# Nanobody substitutions against a putative tellurite resistance protein from Caudoviricetes

Target sequence: MFNLFKKKARNAAAEVKKFERKDLMEATVGIAVLIMWADGNAEDSERDKIAKVLANNPALAAFGPEVQSTFNRFDSLCKESGFMLAKVSIMREIQDVKGDPREMEDVLVTGLTVALADGELEEPEEKILRQVATAFGLRIDDYL

Starting nanobody, numbered sequentially like the target: EVQLVESGGGLVQAGGSLRLSCVASGIDVSKRVMAWYRQPPGNERDWVATIIRKIKYYADSVKGRFTVSRDNAKNTLYLQMNSLEPEDTATYYCWDLANDIWGQGTLVTVSS

A model of the two together, with the target as the first chain:
Amino acid sequence: MFNLFKKKARNAAAEVKKFERKDLMEATVGIAVLIMWADGNAEDSERDKIAKVLANNPALAAFGPEVQSTFNRFDSLCKESGFMLAKVSIMREIQDVKGDPREMEDVLVTGLTVALADGELEEPEEKILRQVATAFGLRIDDYL
Amino acid sequence: EVQLVESGGGLVQAGGSLRLSCVASGIDVSKRVMAWYRQPPGNERDWVATIIRKIKYYADSVKGRFTVSRDNAKNTLYLQMNSLEPEDTATYYCWDLANDIWGQGTLVTVSS
Repeated sequence: MFNLFKKKARNAAAEVKKFERKDLMEATVGIAVLIMWADGNAEDSERDKIAKVLANNPALAAFGPEVQSTFNRFDSLCKESGFMLAKVSIMREIQDVKGDPREMEDVLVTGLTVALADGELEEPEEKILRQVATAFGLRIDDYL
Repeated sequence: EVQLVESGGGLVQAGGSLRLSCVASGIDVSKRVMAWYRQPPGNERDWVATIIRKIKYYADSVKGRFTVSRDNAKNTLYLQMNSLEPEDTATYYCWDLANDIWGQGTLVTVSS
């Protein structure tokens, strides 16, 4: 788990891993947006909460404005194309971390943390988490 | 009203063990992201452990020695601390992510 719960200073080592971290950044933002849209709607209060969770993730700090632009791109895709078509595209982005067990777990646990940010895991959010876990070859029940 | 109440702190010799408890009211511990933090004397609050459903994460300094767990029937979060070191001396707090609420803390003192 990237240090969602620990304060960290940014350092030069993060830039050495840019390509792997870009895939991780996109997958992390992607699952957060899917969770946000899980019931077919995204409220502004939920957008603010999810933006806060993402902003406090130190693994994403190296990307600066790219985190927000990726969030906006996926959010607009959900709004403009409809959630079901957007989900197919965003799920492909999420699967770019497939094959890296630490990154796959970080993405899945970030999604679970976002879903629990207001205290309860809703059925549509659980369905998305289950689909991502299945795509990663993981059993969601090991995490629930 | 949500409340978190830590207990179980005390004085223990190095190498010893303690189990901290965090009794929650107003929330269901089983449905929350919850964490333990500690504040050493004169220092900032440090993250210790987090539990997210079945997933548990630990700071490197406590990994292998501390275990976070919960008893859903008692609505209680636990921190089992083994092989305690003087560096573990701190006030320990439990935290609920969703409400951003802390307990009052319980002091752990590890003597040489």

Every structure and binding outcome described here was computed rather than measured.

## Trial 1: R32→H + R53→K + Y57→F

In the starting nanobody, R32 of CDR1 lay against target G119, while R53 and Y57 of CDR2 rested on target L144 and V109, respectively. Predicted binding was essentially unchanged, and the parent was kept. K53 and F57 preserved their contacts, H32 only grazed target G119 and E120, and binder I55 lost target V109. Neither arginine nor the tyrosine hydroxyl seemed essential.

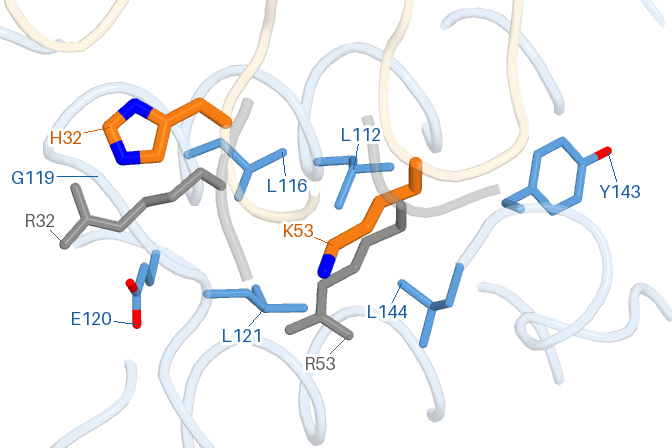
R53→K and R32→H near target G119, E120 and L144, with old side chains gray, new ones orange and target residues blue. Here and below, any dashes link polar atoms that lie close in one sampled model; the text goes by what most predictions agree on, which may be fewer bonds.

## Trial 2: K54→L + I55→E

In CDR2, K54 packed against target Y143 and L144, hydrogen-bonded to the backbone of target D141 and shared a backbone-to-backbone hydrogen bond with Y143. I55 touched target V109 and Y143. The pair was predicted to be deleterious and was discarded. No reliable pose emerged. Leucine cannot form side-chain hydrogen bonds, and glutamate brought charge to a hydrophobic patch, so either could have been responsible.

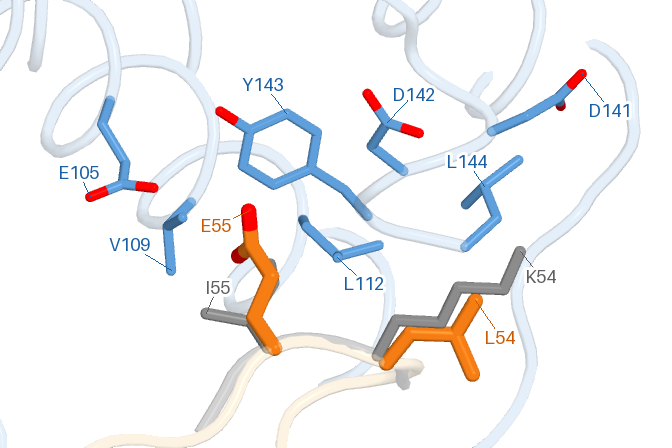
K54→L and I55→E laid onto the parent's pose, near target V109, D141, Y143 and L144.

## Trial 3: L97→K

L97, in CDR3, only brushed target T113. With lysine there, predicted affinity fell sharply, and the parent stayed. The variant could not be placed confidently on the target. So light a contact hardly explains the loss, but the site may have been too nonpolar for a charged group.

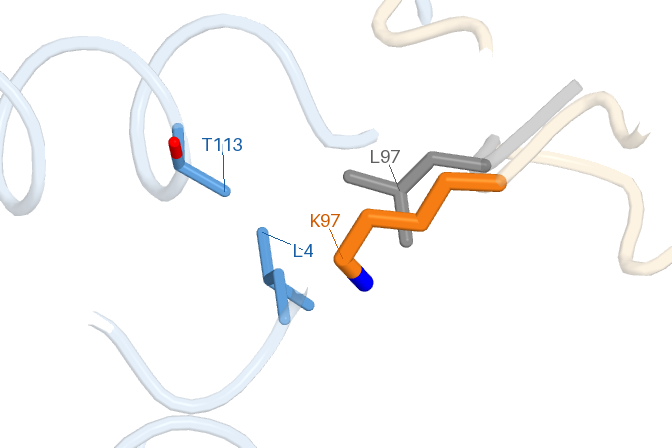
L97→K near target L4 and T113.

## Trial 4: T50→G + K54→R + I55→P

Within CDR2, T50 rested on target F5, K54 engaged target D141, Y143 and L144, and I55 touched target V109 and Y143. The combination was predicted to be neutral and was not kept. G50 scarcely reached F5, and P55 retained only Y143. R54 still packed on Y143 and L144 but now hydrogen-bonded to the L144 backbone, suggesting that another long, basic residue could serve here.

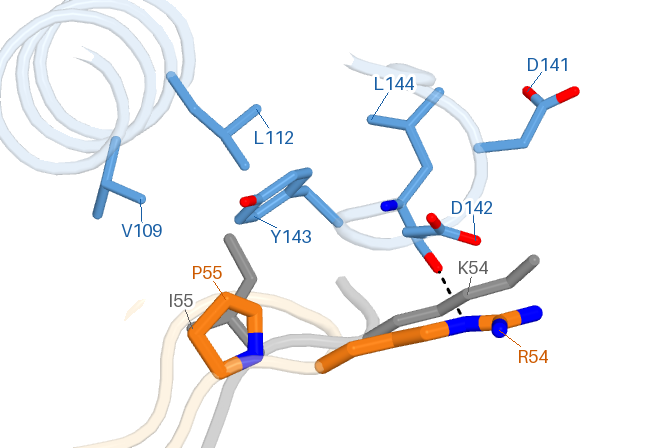
K54→R and I55→P near target V109, D141, Y143 and L144.

## Trial 5: I55→V

This substitution removed one carbon from the side chain lying against target V109 and Y143. Predicted binding was improved, and the variant became the parent. V55 kept Y143 but no longer packed on V109. The contacts did not explain the gain, although a smaller hydrophobic residue may have let the loop settle more easily.

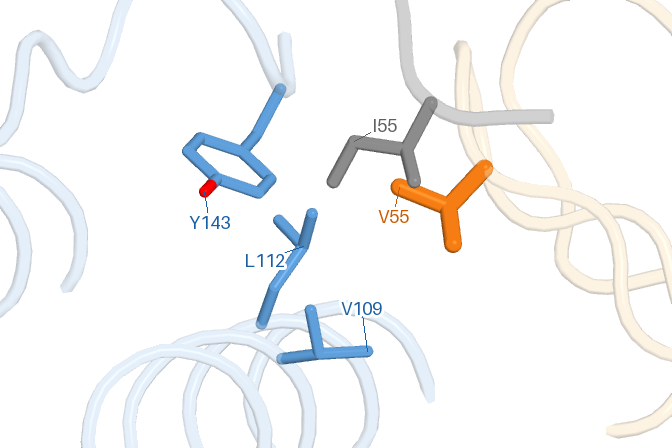
I55→V near target V109, L112 and Y143.

## Trial 6: V33→F + D100→E

V33 of CDR1 packed against target F5 and L116, whereas D100 of CDR3 had no lasting target contact. The modelled interface deteriorated, so the pair was set aside. F33 touched target T113 and L116, but both it and binder W95 lost F5, and E100 found no partner. The ring may have fitted poorly among this parent's neighboring side chains, though its effect was not isolated.

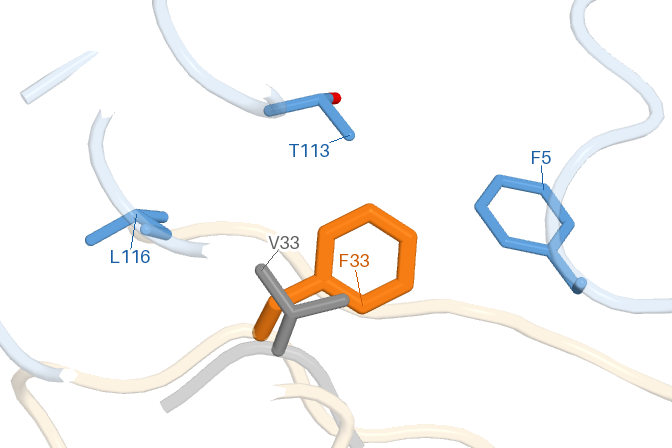
V33→F near target F5, T113 and L116.

## Trial 7: V55→P

V55 leaned on target Y143. Proline left predicted binding about the same, and valine was retained. P55 also packed against Y143, while binder V33 and W95 lost target F5. A compact nonpolar side chain apparently sufficed at 55, and losing those F5 contacts was not necessarily costly.

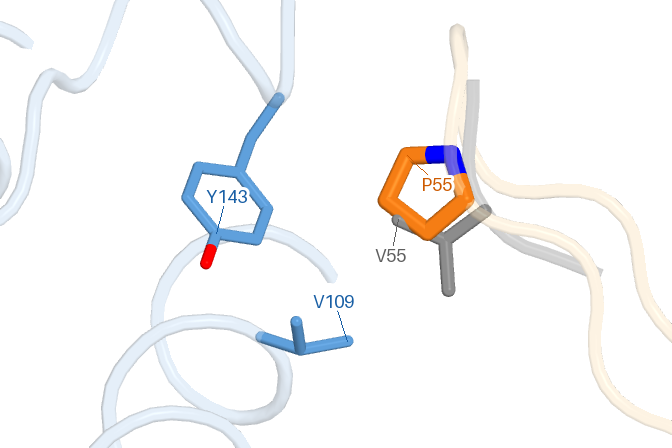
V55→P near target V109 and Y143.

## Trial 8: T50→W + I52→L

In CDR2, T50 touched target F5 and I52 touched target L112. The variant was predicted to bind far worse and was dropped. Its pose shifted: L52 reached target L112, T113 and L116, but W50 merely skimmed T113. Binder V33 and W95 lost target F5, and binder Y57 lost target V109. The rigid bulk of tryptophan may have displaced the nanobody, though leucine could have contributed.

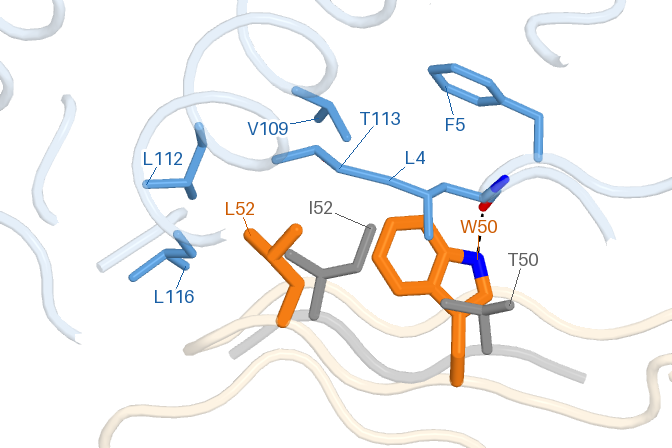
I52→L and T50→W near target F5, L112, T113 and L116.

## Trial 9: T50→R + Y58→V

T50 sat against target F5, while Y58, also in CDR2, made no persistent contact. Predicted affinity held roughly level, and the parent stood. Neither new residue engaged the target steadily, and binder V33 lost F5. Unlike tryptophan, flexible arginine could perhaps bend out of the way. Together with the glycine variant, this suggested that packing from position 50 was dispensable.

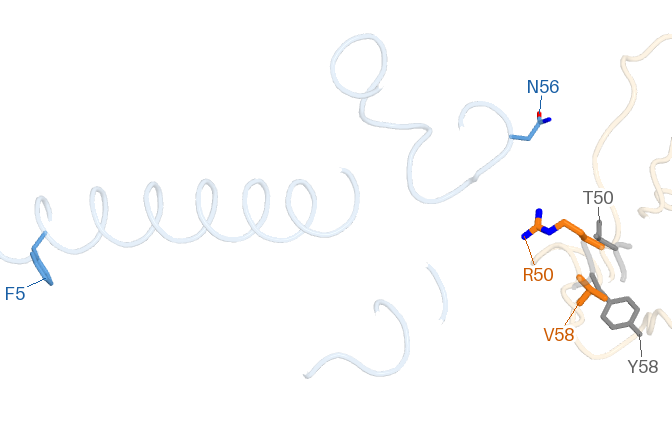
T50→R and Y58→V near target F5 and N56.

## Trial 10: R53→L + D100→E

R53 packed on target L144, and D100 had no steady partner. The modelled interface improved, and both substitutions were carried forward. L53 nestled among target L112, L116 and L144, a hydrophobic cluster likely to suit leucine better than charged arginine. E100 formed a salt bridge with target K52, which it had not done in trial 6. Either change could have supplied the gain.

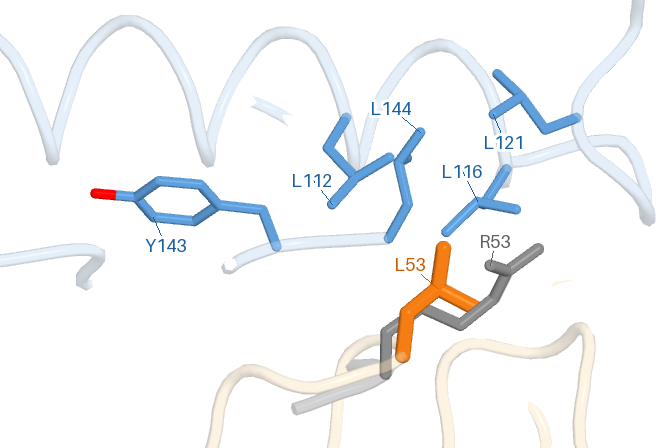
R53→L near target L112, L116 and L144.

## Trial 11: L53→F + V55→L

In the new parent, L53 touched target L112, L116 and L144, and V55 touched target V109 and Y143. Enlarging both reduced predicted binding, and the variant was discarded. F53 added target L121 to its contacts, but L55 lost V109 and binder I52 lost L112. The larger pair may have crowded CDR2 against the target.

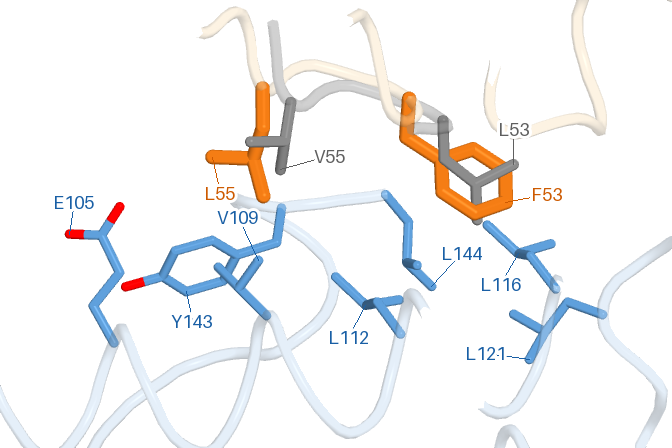
L53→F and V55→L near target V109, L112, L116, L121, Y143 and L144.

## Trial 12: Y57→W + A98→Y

Y57 lay against target M1, F2 and V109. A98, in CDR3, packed on target D118 and made a backbone hydrogen bond with target K49. The substitutions were predicted to be strongly deleterious and were not adopted. W57 kept V109 but exchanged M1 and F2 for target N57 and P58. Y98 kept its contacts and added target A117 and G119, while binder R32 lost G119. One or both rings may have gained contacts at the expense of the surrounding fit.

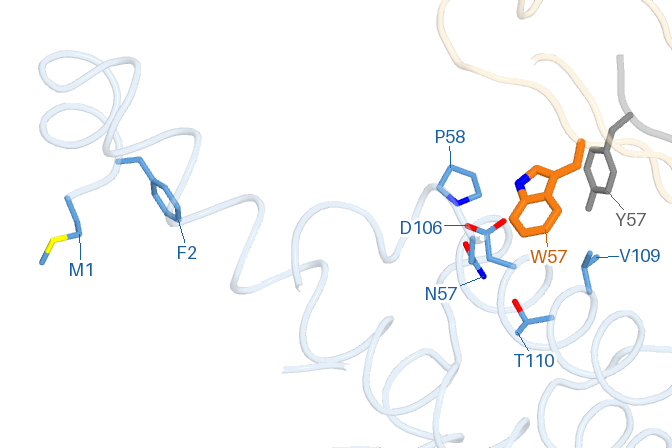
Y57→W near target M1, F2, N57, P58 and V109.

## Trial 13: K31→E + L53→S + Y57→M

K31 of CDR1 rested on target E120, L53 on target L112, L116 and L144, and Y57 on target M1, F2 and V109. Predicted affinity dropped steeply, and the parent remained. No dependable pose was found. E31 could have repelled E120, and serine was probably too short to cover the leucine cluster, but neither effect could be separated from that of M57.

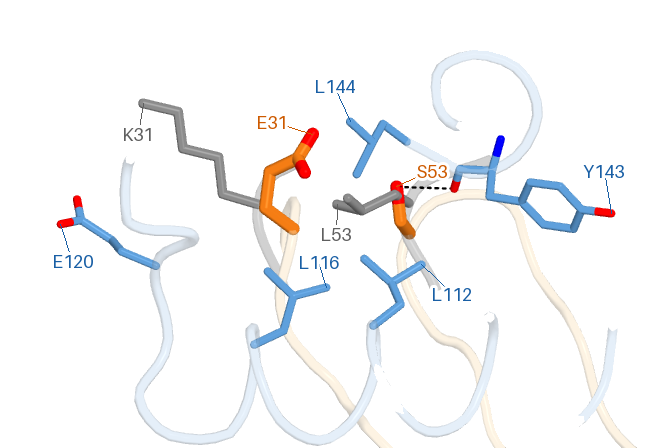
L53→S and K31→E near target L112, L116, E120 and L144.

## Trial 14: L53→M + Y57→L + L97→F

L53 occupied the target's leucine cluster, Y57 touched target M1, F2 and V109, and L97 packed on target A117. Predicted binding was little changed, so the parent was kept. M53 preserved the leucine contacts, L57 only glanced off V109, and F97 reached target V53 and T113 as well as A117. Positions 53 and 97 seemed to accept other hydrophobic residues, although gains may have offset losses.

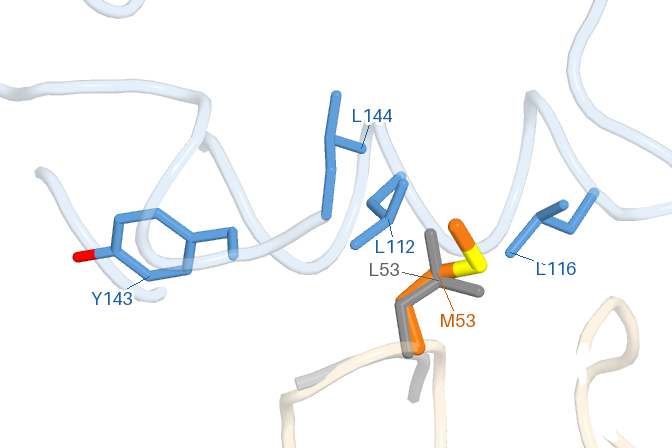
L53→M near target L112, L116 and L144.

## Trial 15: V33→F + I52→M + Y57→Q

In this parent, V33 touched target L116, I52 touched target L112, and Y57 covered target M1, F2 and V109. The variant was predicted to bind better and became the parent. F33 packed on target F5, T113 and L116, and M52 on target L112, T113 and L116. Q57 barely met F2 and V109, while binder L53 gave up L112 and L116. Because F33 had been part of an unfavorable pair in trial 6, its value probably depended on context. Flexible methionine may have helped accommodate the ring against the target helix.

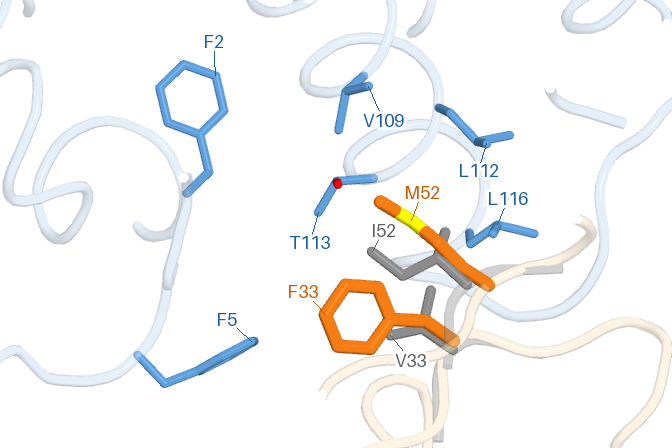
I52→M and V33→F near target F5, L112, T113 and L116.

## Trial 16: Q57→K

Q57 made only faint contact with target F2 and V109. Predicted binding was greatly reduced by lysine, and glutamine stayed. The variant had no credible pose. Phenylalanine, leucine and glutamine had all appeared here in tolerated combinations, so positive charge beside these nonpolar target residues was a plausible cause.

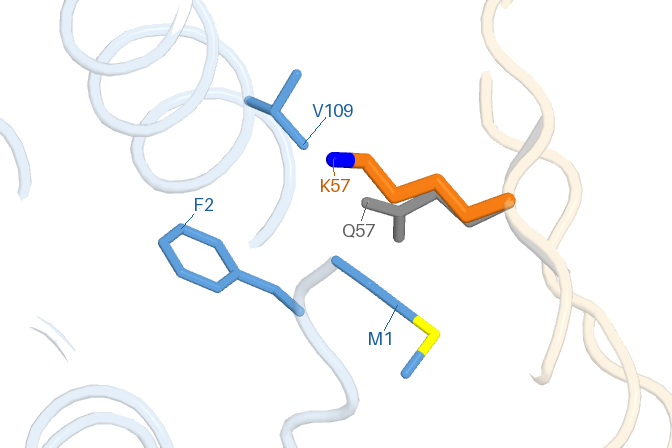
Q57→K laid onto the parent's pose, near target M1, F2 and V109.

## Trial 17: M34→L + N99→S

Neither M34 in CDR1 nor N99 in CDR3 contacted the target steadily. Predicted affinity rose, and both substitutions were kept. The new residues also lacked steady contacts, but binder Y37 gained a hydrogen bond to the backbone of target F5, binder R45 packed on F5, and binder W95 packed on target L4. The effect was presumably indirect, perhaps through a change in loop positioning.

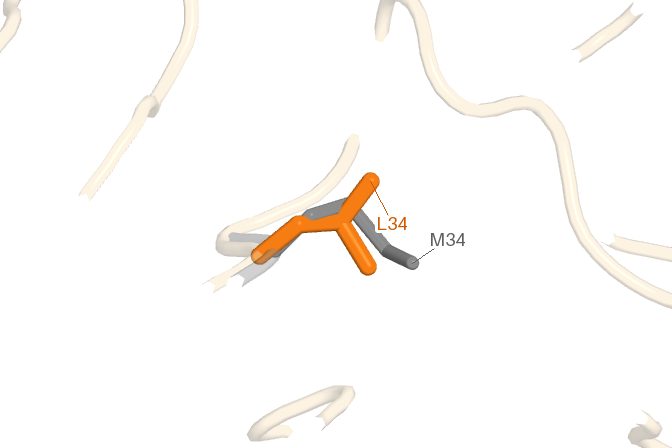
M34→L, with no target residue close enough to be drawn.

## The final design

The best design combined V33→F + M34→L + I52→M + R53→L + I55→V + Y57→Q + N99→S + D100→E. It had a confidently modelled interface and was predicted to bind far better than the starting nanobody.

Final sequence: EVQLVESGGGLVQAGGSLRLSCVASGIDVSKRFLAWYRQPPGNERDWVATIMLKVKQYADSVKGRFTVSRDNAKNTLYLQMNSLEPEDTATYYCWDLASEIWGQGTLVTVSS

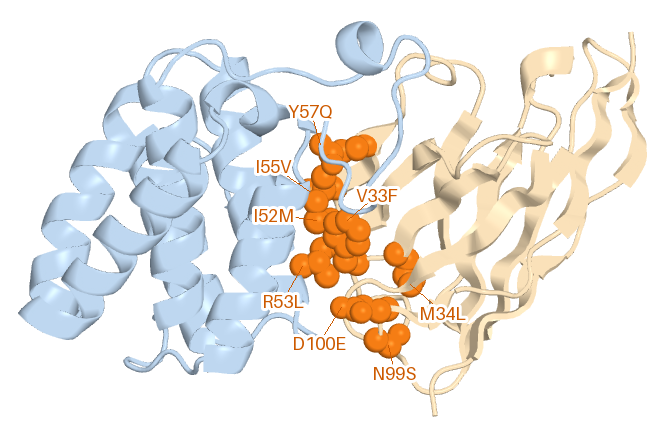
The whole final complex, with the target pale blue, the nanobody pale orange and side chains that differ from the start shown as orange spheres.

## What the predictions favor

The predictions favor hydrophobic coverage of the target helix bearing V109, L112, T113, L116 and A117. Binder F33 and M52 supplied this together, flanked by a compact valine or proline at 55 and leucine or phenylalanine at 97. At the target's C-terminus, binder position 53 suited leucine or methionine against L144, and 54 suited lysine or arginine, which could both pack and hydrogen-bond.

The target's N-terminal segment provided another surface: binder F33, W95 and L97 packed on its L4, and framework Y37, R45 and W102 on its F5. Framework W47 touched target M1 and N3, and framework D46 formed a salt bridge with target R10. Binder K31, R32 and A98 lined the target's D118–E120 loop.

The clearest changes to avoid are lysine at binder positions 57 and 97, each strongly deleterious on its own in the predictions. Combined substitutions cast less certain doubt on glutamate at 31 or 55, leucine at 54, serine at 53, and large rings at 50, 53, 57 (tryptophan) or 98. Added contacts alone did not ensure better predicted binding, and substitutions were best judged alongside their neighbors.